The binder covered a patch of the immunity 50 family protein from Aliiroseovarius crassostreae that has two parts: a long loop bearing aromatic side chains, and a neighbouring set of strands with a mixed polar and hydrophobic face. The starting design, a helical minibinder of 81 residues, met the loop mainly with its N-terminal segment and third helix, and laid its fourth helix across the strands.

Target sequence: MTKTSLLSQLPGGNSVIEYFGREPKFHDAEITSIHLAQGAPSRITLHAWNTTNAIDSKGYFLTDKHALVEIEFLSIDRIELSDFDIGHTSIVFSLEFTGSLETTEVSWTSSVGAEGRIVGKGVSISISPRRTDGT

Starting binder: NPAHRYPGGNFSIKEMYEMSERFLEEAERESDVNPEILAIVRRFKEAYEKHGGDFQRIKHLLSDEEWDTLRDVARRIRAQQ

Folding the sequences together gives this model.
């Protein structure tokens, strides 16, 4: 039996999976904004990347595949948000998509900062590669 | 232009070790620490010490998921500073 992830079924989901080369958990992603609206779309924006199994000359883990990822909800049915601190960037431990295409739950835990879940309709995702060298 | 390494979130292997030591010190005073997380952190600390911080020898001793757990622990400890 073939298992198909919900992310792969969302509009834009296949592009995100193709970019990272696997279904991302968004580990260490930074939440750059959460925009909540009634009567208009809501959005979560992430700066995401892949931490490689390599270190640089100073001993820091190398990263690649940096991107801005936006998750859009045409409407929100429910939101639960905790540990929000406007003085700190939220850093995701893991983010998951569950439910159905009709009603999608986006839930995440964070190492630091805001974590929670958003249940909504008309959910889509997009990705924009981010250059770290300024070109 | 040098590539930006990481806004706010990156660790060196040495920093990971230092945060692991602090985590274990705090865990000695707490009764509700997850034993699976404790085991991962202890294995990393012991491997780091055994191999003198040589990442090439340490990297294969933990799974990708275990490395994610270590980074989570390190971030939580650093946030307390």
């Amino acid at each position: 039996m073939t298992k198909t992830s919900l992310l792969s079924q969302l509009p834009g989901g296949n592009s995100v999976i193709e970019y990272f080369g696997r279904e991302p958990k968004f580990h260490d992603a930074e939440i750059t904004s959460i925009h909540l609206a009634q009567g208009a779309p809501s959005r979560i924006t992430l700066h995401a990347w892949n931490t490689t199994n390599a270190i640089d000359s100073k001993g820091y883990f190398l990263t690649d595949k940096h991107a801005l990822v936006e998750i859009e909800f045409l409407s929100i049915d429910r939101i639960e948000l905790s540990d929000f601190d406007i003085g700190h960037t939220s850093i995701v431990f893991s983010l998951e998509f569950t439910g159905s295409l009709e009603t999608t739950e986006v839930s995440w835990t964070s190492s630091v900062g805001a974590e929670g879940r958003i249940v909504g309709k008309g959910v889509s995702i997009s990705i924009s590669p981010r250059r770290t060298d300024g070109t | 232009n040098p590539a930006h390494r990481y806004p706010g979130g990156n660790f060196s292997i040495k920093e990971m070790y230092e945060m692991s030591e602090r985590f274990l010190e705090e865990a000695e005073r707490e009764s509700d620490v997850n034993p699976e997380i404790l085991a991962i952190v202890r294995r990393f600390k012991e491997a780091y010490e055994k191999h003198g911080g040589d990442f090439q020898r340490i990297k294969h001793l933990l799974s990708d998921e275990e490395w994610d757990t270590l980074r989570d622990v390190a971030r939580r400890i650093r946030a307390q500073q």

All the structures and outcomes described here came from computation, and none was checked by experiment. Each round was compared with the parent, the best design up to that point.

The first round made the replacement R5M in the binder's N-terminal loop, where Arg5 formed a salt bridge with the target's Asp56. Predicted affinity was essentially unchanged, and the starting design remained the parent. Methionine found no lasting partner, so the salt bridge seemed to contribute little.

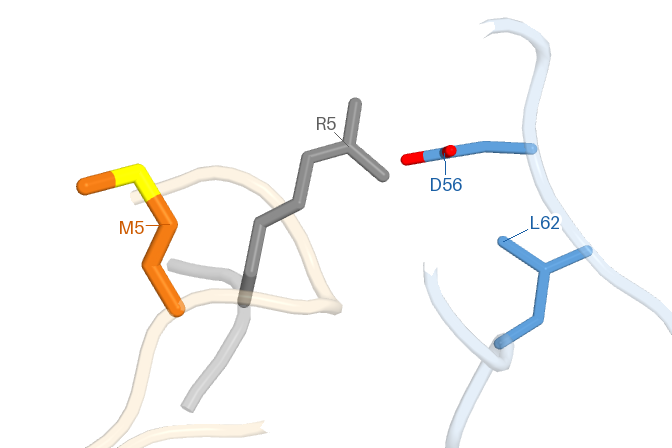
R5M near the target's Asp56 and Leu62, with the old side chain gray, the new one orange and target residues blue. The close-ups each come from a single predicted structure, whose polar contacts are dashed; the text goes by what most predictions agree on, which may be fewer bonds.

Next came D72H in helix 4, where Asp72 lay against the target's Phe93 and Ser111 and hydrogen-bonded to the serine. This outperformed the parent in silico and took its place. Histidine kept the same contacts, while the binder's Asp68 and Arg76 gained hydrogen bonds to the target backbone at His27 and Ser111. A largely uncharged side chain probably sits more comfortably beside a phenyl ring than a carboxylate, which is costly to strip of water.

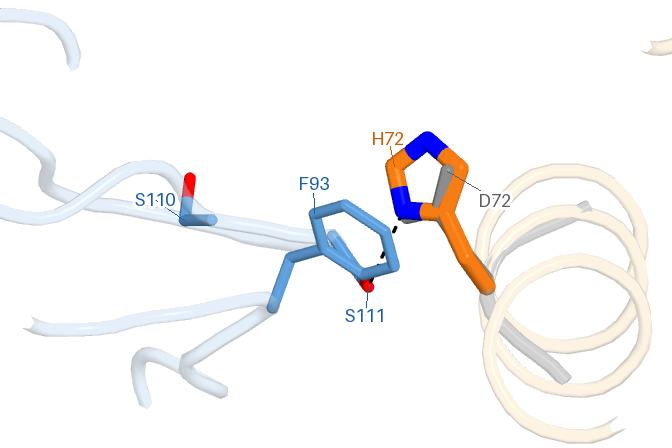
D72H with the target's Phe93, Ser110 and Ser111.

Round three tried R5M on the new parent, in which Arg5 had no persistent contact with the target. The replacement was predicted to be harmless but brought no gain, and was set aside. Met5 also stayed free of the target, as expected of a peripheral position.

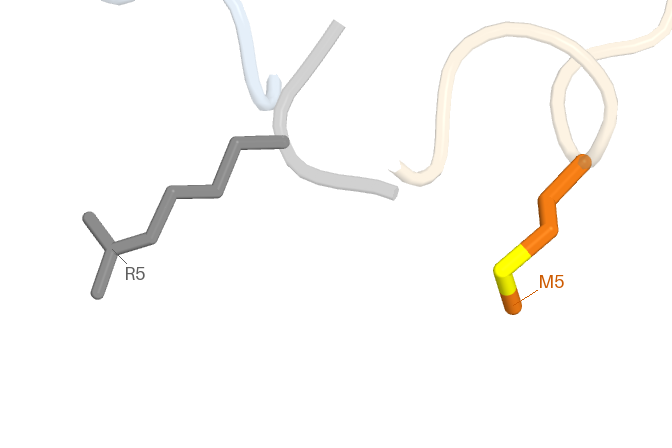
R5M, with the old binder superimposed on the new pose and no target residue near enough to draw.

Round four altered helix 4 with D64E+D68N+R75H. Asp64 had no regular partner, Asp68 paired with the target's Lys25 and touched His27, and Arg75 paired with the target's Asp28 while resting on Ile91 and Ser111. Predicted affinity increased, and all three replacements were carried forward. The binder settled into a different position, with the longer Glu64 reaching the target's Arg22 in a salt bridge. Asn68 hydrogen-bonded to His27, and His75 to Asp28 while still covering Ile91 and Ser111. Neutral hydrogen bonds may suit these partly covered sites, although no single replacement can be credited.

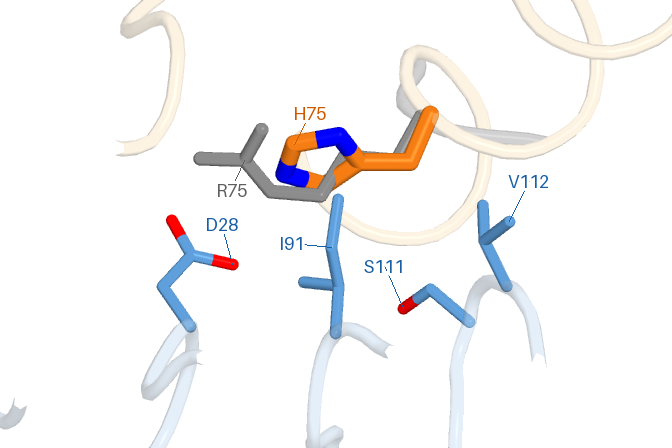
R75H with the target's Asp28, Ile91, Ser111 and Val112.

In round five, F11I replaced a phenylalanine in the binder's loop that only grazed the target's Gly59, Tyr60 and Phe61. It made no appreciable difference in silico, and the parent stood. Isoleucine likewise just brushed Tyr60 and Phe61, suggesting that little was asked of this side chain.

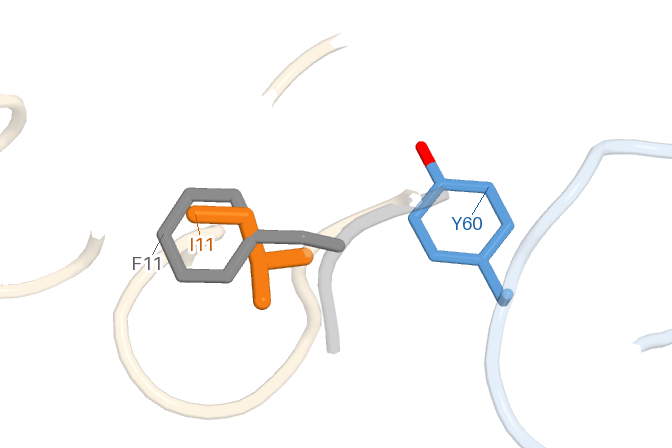
F11I beside the target's Tyr60.

Round six applied H72D, exchanging the histidine that touched the target's Phe93 and Ser111 for the original aspartate. This was predicted to be harmful, and histidine stayed. Asp72 kept the hydrogen bond to Ser111 and the contact with Phe93, but no longer nestled against the serine, and the binder's Arg76 moved its backbone hydrogen bond from Ser111 to Ser110. The hydrogen bond at position 72 therefore seemed to matter less than avoiding a small, charged group there.

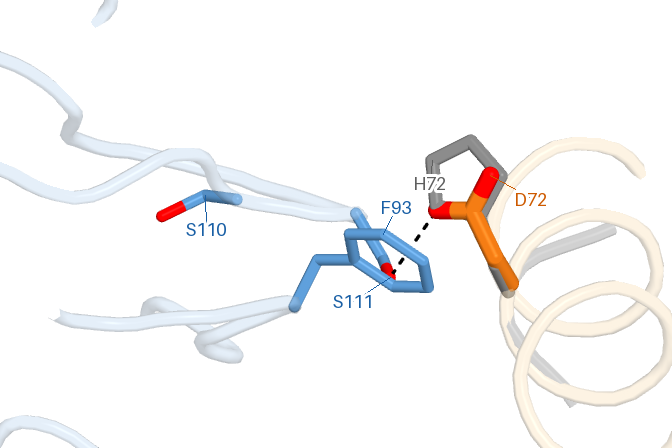
H72D with the target's Phe93, Ser110 and Ser111.

The seventh round combined E15P+F55M. Glu15, in helix 1, touched and hydrogen-bonded to the target's Tyr60, while Phe55, in helix 3, lay against the target's Asn53, Ala54, Ile55 and Phe61. Predicted affinity decreased sharply, and the pair was dropped. Pro15 made no contact, Met55 retained only Ile55 and Phe61, and the displaced binder lost the backbone hydrogen bond from its Ile13 to the target's Gly59. Proline may have distorted helix 1, and methionine offers less flat surface than a ring; either could be responsible.

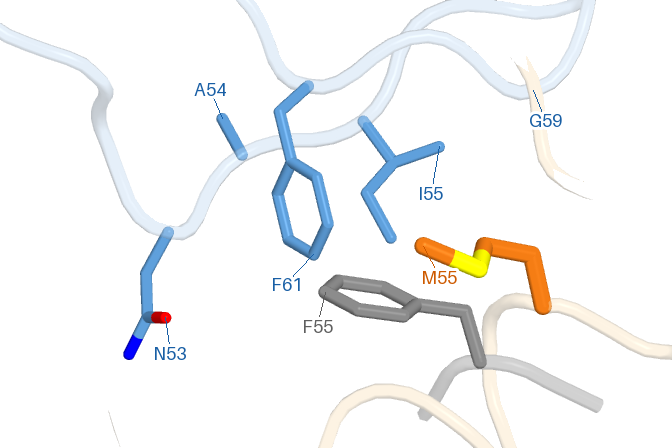
F55M with the target's Asn53, Ala54, Ile55, Gly59 and Phe61.

Round eight made E64K+N68Y+A79L in helix 4, at residues that respectively paired with the target's Arg22, hydrogen-bonded to His27 and touched Val112. The variant underperformed in silico and was discarded. Lys64 put a positive charge near Arg22, Tyr68 leaned on His27 without the hydrogen bond, and the binder shifted. Leu79 added a contact with the target's His88, but any benefit was probably outweighed by the repulsion and the lost polar interactions.

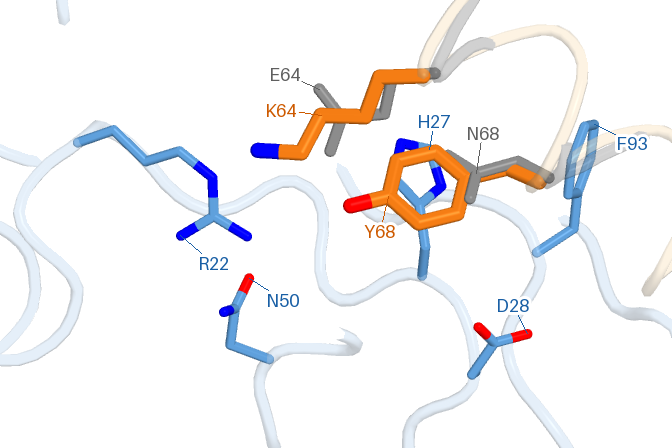
N68Y and E64K with the target's Arg22, His27, Asp28, Asn50 and Phe93.

Round nine's F55Y added a hydroxyl to the ring that rested on the target's Asn53, Ala54, Ile55 and Phe61. Predicted affinity held level, so Phe55 remained. Tyrosine hydrogen-bonded to the backbone of Asn53 and gave up the contact with Ala54. The new bond may have done little more than replace bonds to water.

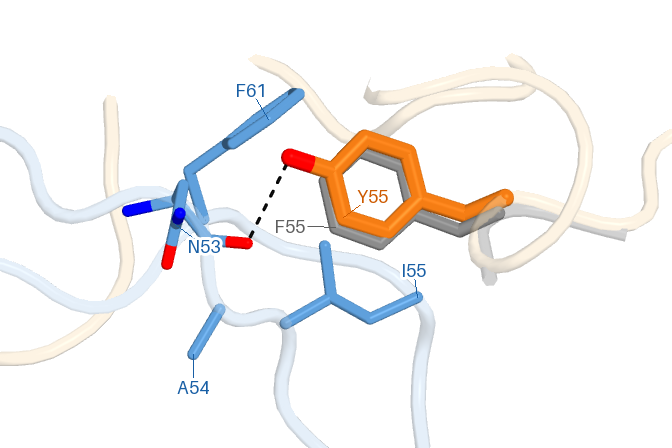
F55Y with the target's Asn53, Ala54, Ile55 and Phe61.

In round ten, E65L changed a helix 4 glutamate that had no consistent contact with the target. The replacement was predicted to be neutral and was not kept. Leucine only skimmed the target's Phe93, presumably too distant to bury much surface.

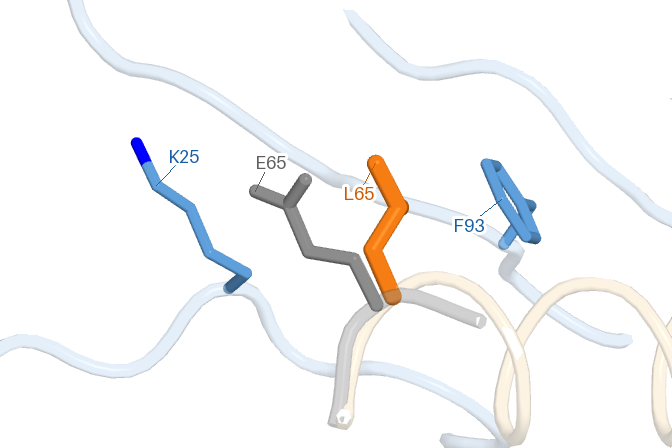
E65L with the target's Lys25 and Phe93.

Round eleven exchanged two aromatics with F55W+W67F. Phe55 covered the target's Asn53, Ala54, Ile55 and Phe61, and Trp67, in helix 4, touched Phe61 alone. The pair was predicted to be helpful and became the parent. Trp55 hydrogen-bonded to the Asn53 backbone and stayed against Ile55 and Phe61, while the smaller Phe67 reached Thr51 and Asn53 as well as Phe61. The binder's Phe11 also regained a backbone hydrogen bond with Phe61, and its Ile13 came against that ring. Since Tyr55 had bonded to Asn53 without benefit, a better joint fit around the target's loop seems the likelier explanation.

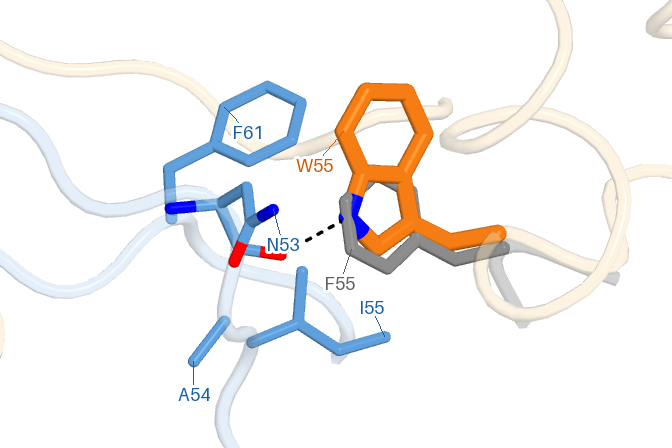
F55W with the target's Asn53, Ala54, Ile55 and Phe61.

Round twelve turned to the binder's N-terminal loop with A3P+Y6P+F11M. Ala3 touched the target's Leu62, and Phe11 shared its backbone hydrogen bond with Phe61. Tyr6 hydrogen-bonded to the target's Glu30 and His47 and sat among His47, Trp49, His66 and Thr132. Predicted affinity decreased, and the parent was retained. Met11 preserved the backbone bond, but neither proline engaged the target, the binder moved, and its His4 lost hydrogen bonds to Thr63 and Thr132. Removing the tyrosine and constraining the backbone plausibly both helped to detach this segment.

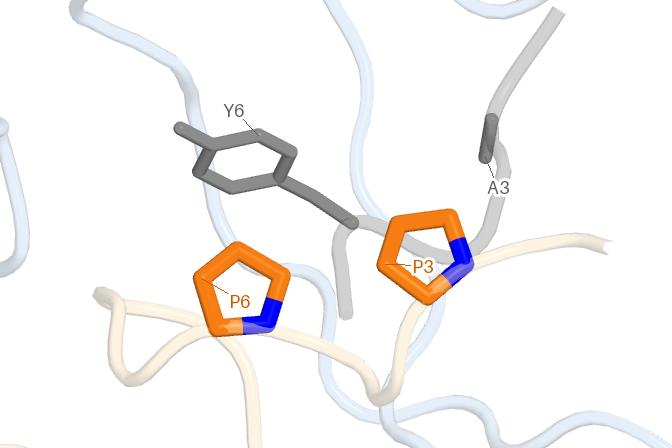
Y6P and A3P, with the old binder overlaid on the new pose and no target residue within drawing range.

In round thirteen, R5Y replaced an arginine that in this parent paired with the target's Asp56 and lay against Tyr60. The variant performed on a par with the parent in silico and was not adopted. Tyr5 made only glancing contact with the target's Thr132. As with methionine, the salt bridge appeared dispensable, perhaps because it was exposed to solvent.

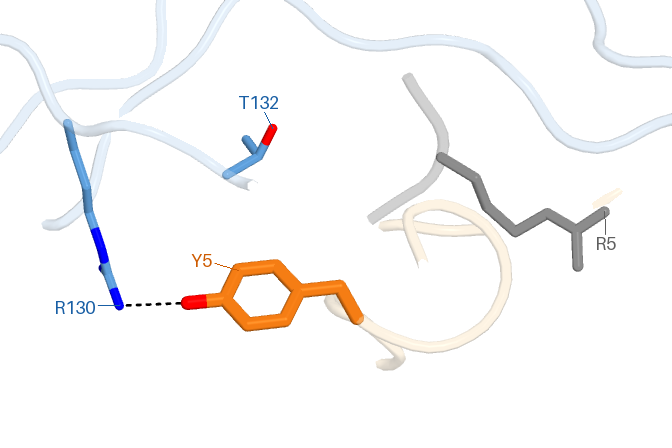
R5Y near the target's Arg130 and Thr132, with the old binder superimposed on the new pose.

Round fourteen introduced R76P in helix 4, where Arg76 rested on the target's Ser111 and hydrogen-bonded to the backbone of Ser110 and Ser111. This was predicted to be very harmful and was rejected. Proline had no hold on the target, the binder was repositioned, and even the distant Ala3 and His4 lost contacts with the target's Leu62 and Thr63. Proline cannot supply arginine's hydrogen bonds and probably also disrupted the helix.

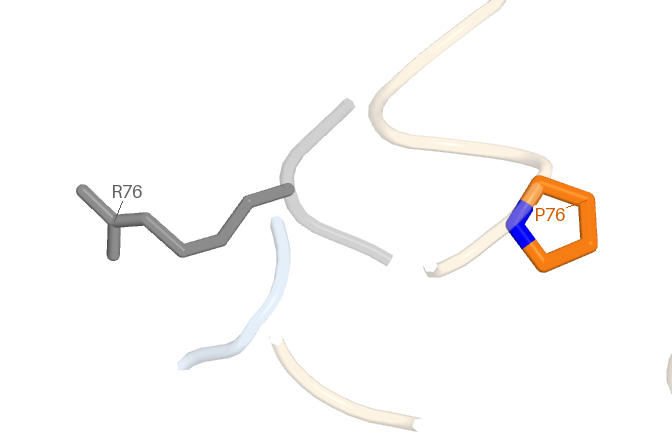
R76P, with the old binder overlaid on the new pose and no target residue close enough to show.

The fifteenth round made A3G+R71N+R76Y. Ala3 touched the target's Leu62, Arg71 in helix 4 paired with Asp28 and lay against Thr51, and Arg76 held the backbone of Ser110 and Ser111. The variant underperformed badly in silico, leaving the parent in place. Asn71 hydrogen-bonded to the target's His27 and Asp28 but could not form a salt bridge, Gly3 and Tyr76 lost touch with the target, and the binder's His4 again let go of Thr63. The blame cannot be apportioned, though the result fits an important role for Arg76.

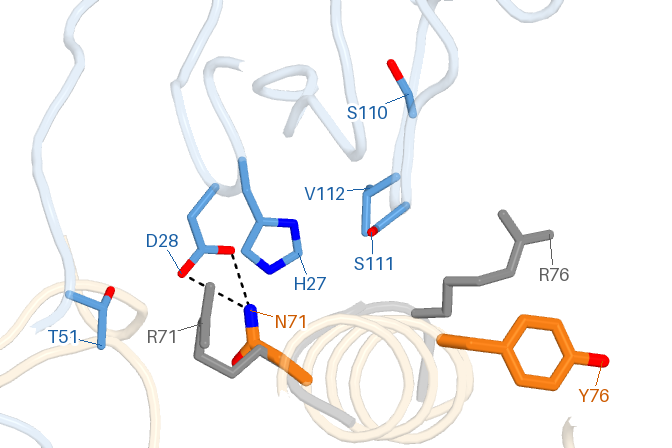
R71N and R76Y with the target's His27, Asp28, Thr51, Ser110, Ser111 and Val112.

Round sixteen replaced two histidines with H4Q+H72L. His4 hydrogen-bonded to the target's Thr63 and Thr132, and His72 touched Phe93 and Ser111, hydrogen-bonding to the latter. The pair was predicted to be harmless, without an advantage, and was not carried forward. Gln4 kept the hydrogen bonds, those to Thr63 involving backbone, and added contact with the target's His66. Leu72 covered Phe93 and Ser111 without a hydrogen bond, supporting the inference that an uncharged side chain of adequate size suffices there.

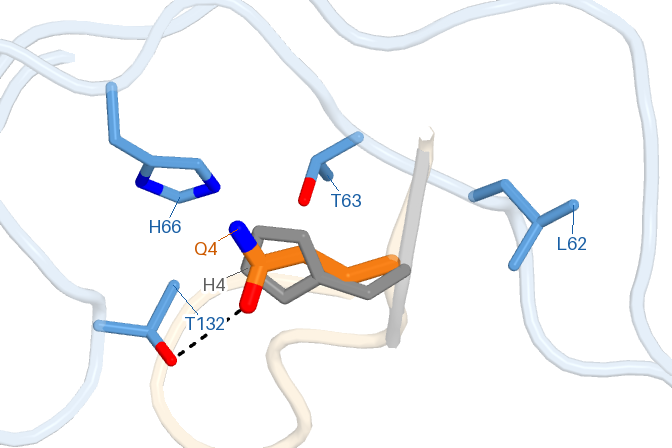
H4Q with the target's Leu62, Thr63, His66 and Thr132.

Round seventeen tested P7Y+F67T. The binder's Pro7 lay against the target's Gly134, and Phe67 against Thr51, Asn53 and Phe61. Predicted affinity fell, and both replacements were dropped. Tyr7 only brushed Phe61, Thr67 kept Phe61 alone, and the binder shifted, losing contacts with the target's Leu62 and Thr63. Threonine probably underfilled the space left by the ring, and losing the proline may have loosened the loop.

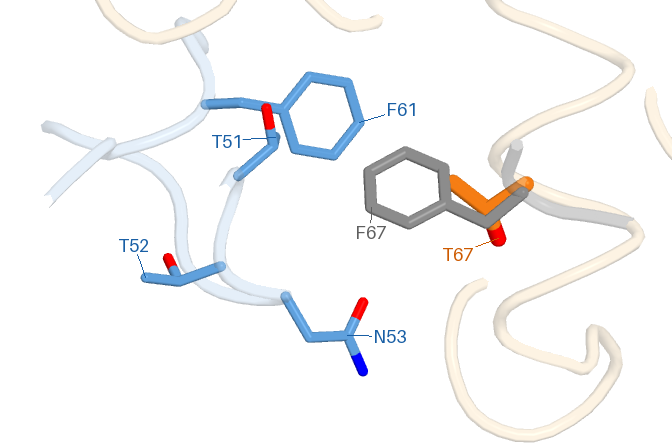
F67T with the target's Thr51, Thr52, Asn53 and Phe61.

The best design was thus the one from round eleven, carrying F55W+D64E+W67F+D68N+D72H+R75H. It far outperformed the starting design in silico, and its interface was modelled with confidence.

Final binder: NPAHRYPGGNFSIKEMYEMSERFLEEAERESDVNPEILAIVRRFKEAYEKHGGDWQRIKHLLSEEEFNTLRHVAHRIRAQQ

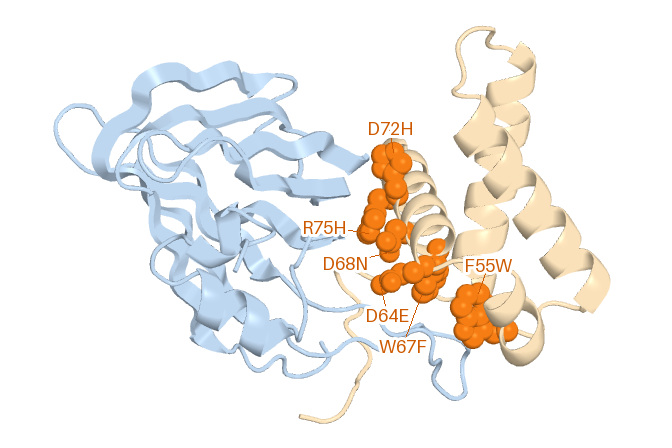
The final complex, with the target pale blue, the binder pale orange and the side chains that differ from the start as orange spheres.

Against this target, the predictions favor surrounding Phe61 and its loop with aromatic side chains at binder positions 55 and 67, best as tryptophan and phenylalanine together. They also favor an N-terminal segment that hydrogen-bonds through its backbone to the target's Gly59, Phe61 and Thr63, with the binder's Tyr6 lodged by His47 and Trp49. Along helix 4, the preferred arrangement was an acid at 64 facing the target's Arg22, neutral hydrogen-bonding residues at 68 and 75 for His27 and Asp28, and histidine or perhaps leucine at 72 against Phe93. Arginines at 71 and 76 completed it, holding Asp28 and the backbone of Ser110 and Ser111. Binder positions 5, 11 and 65 tolerated the replacements tried singly there. The predictions argue against aspartate at 72 and against losing Arg76. With less certainty, since these came in combinations, they also disfavor a positive charge at 64, a small residue at 67, and new prolines in helix 1 or the N-terminal segment.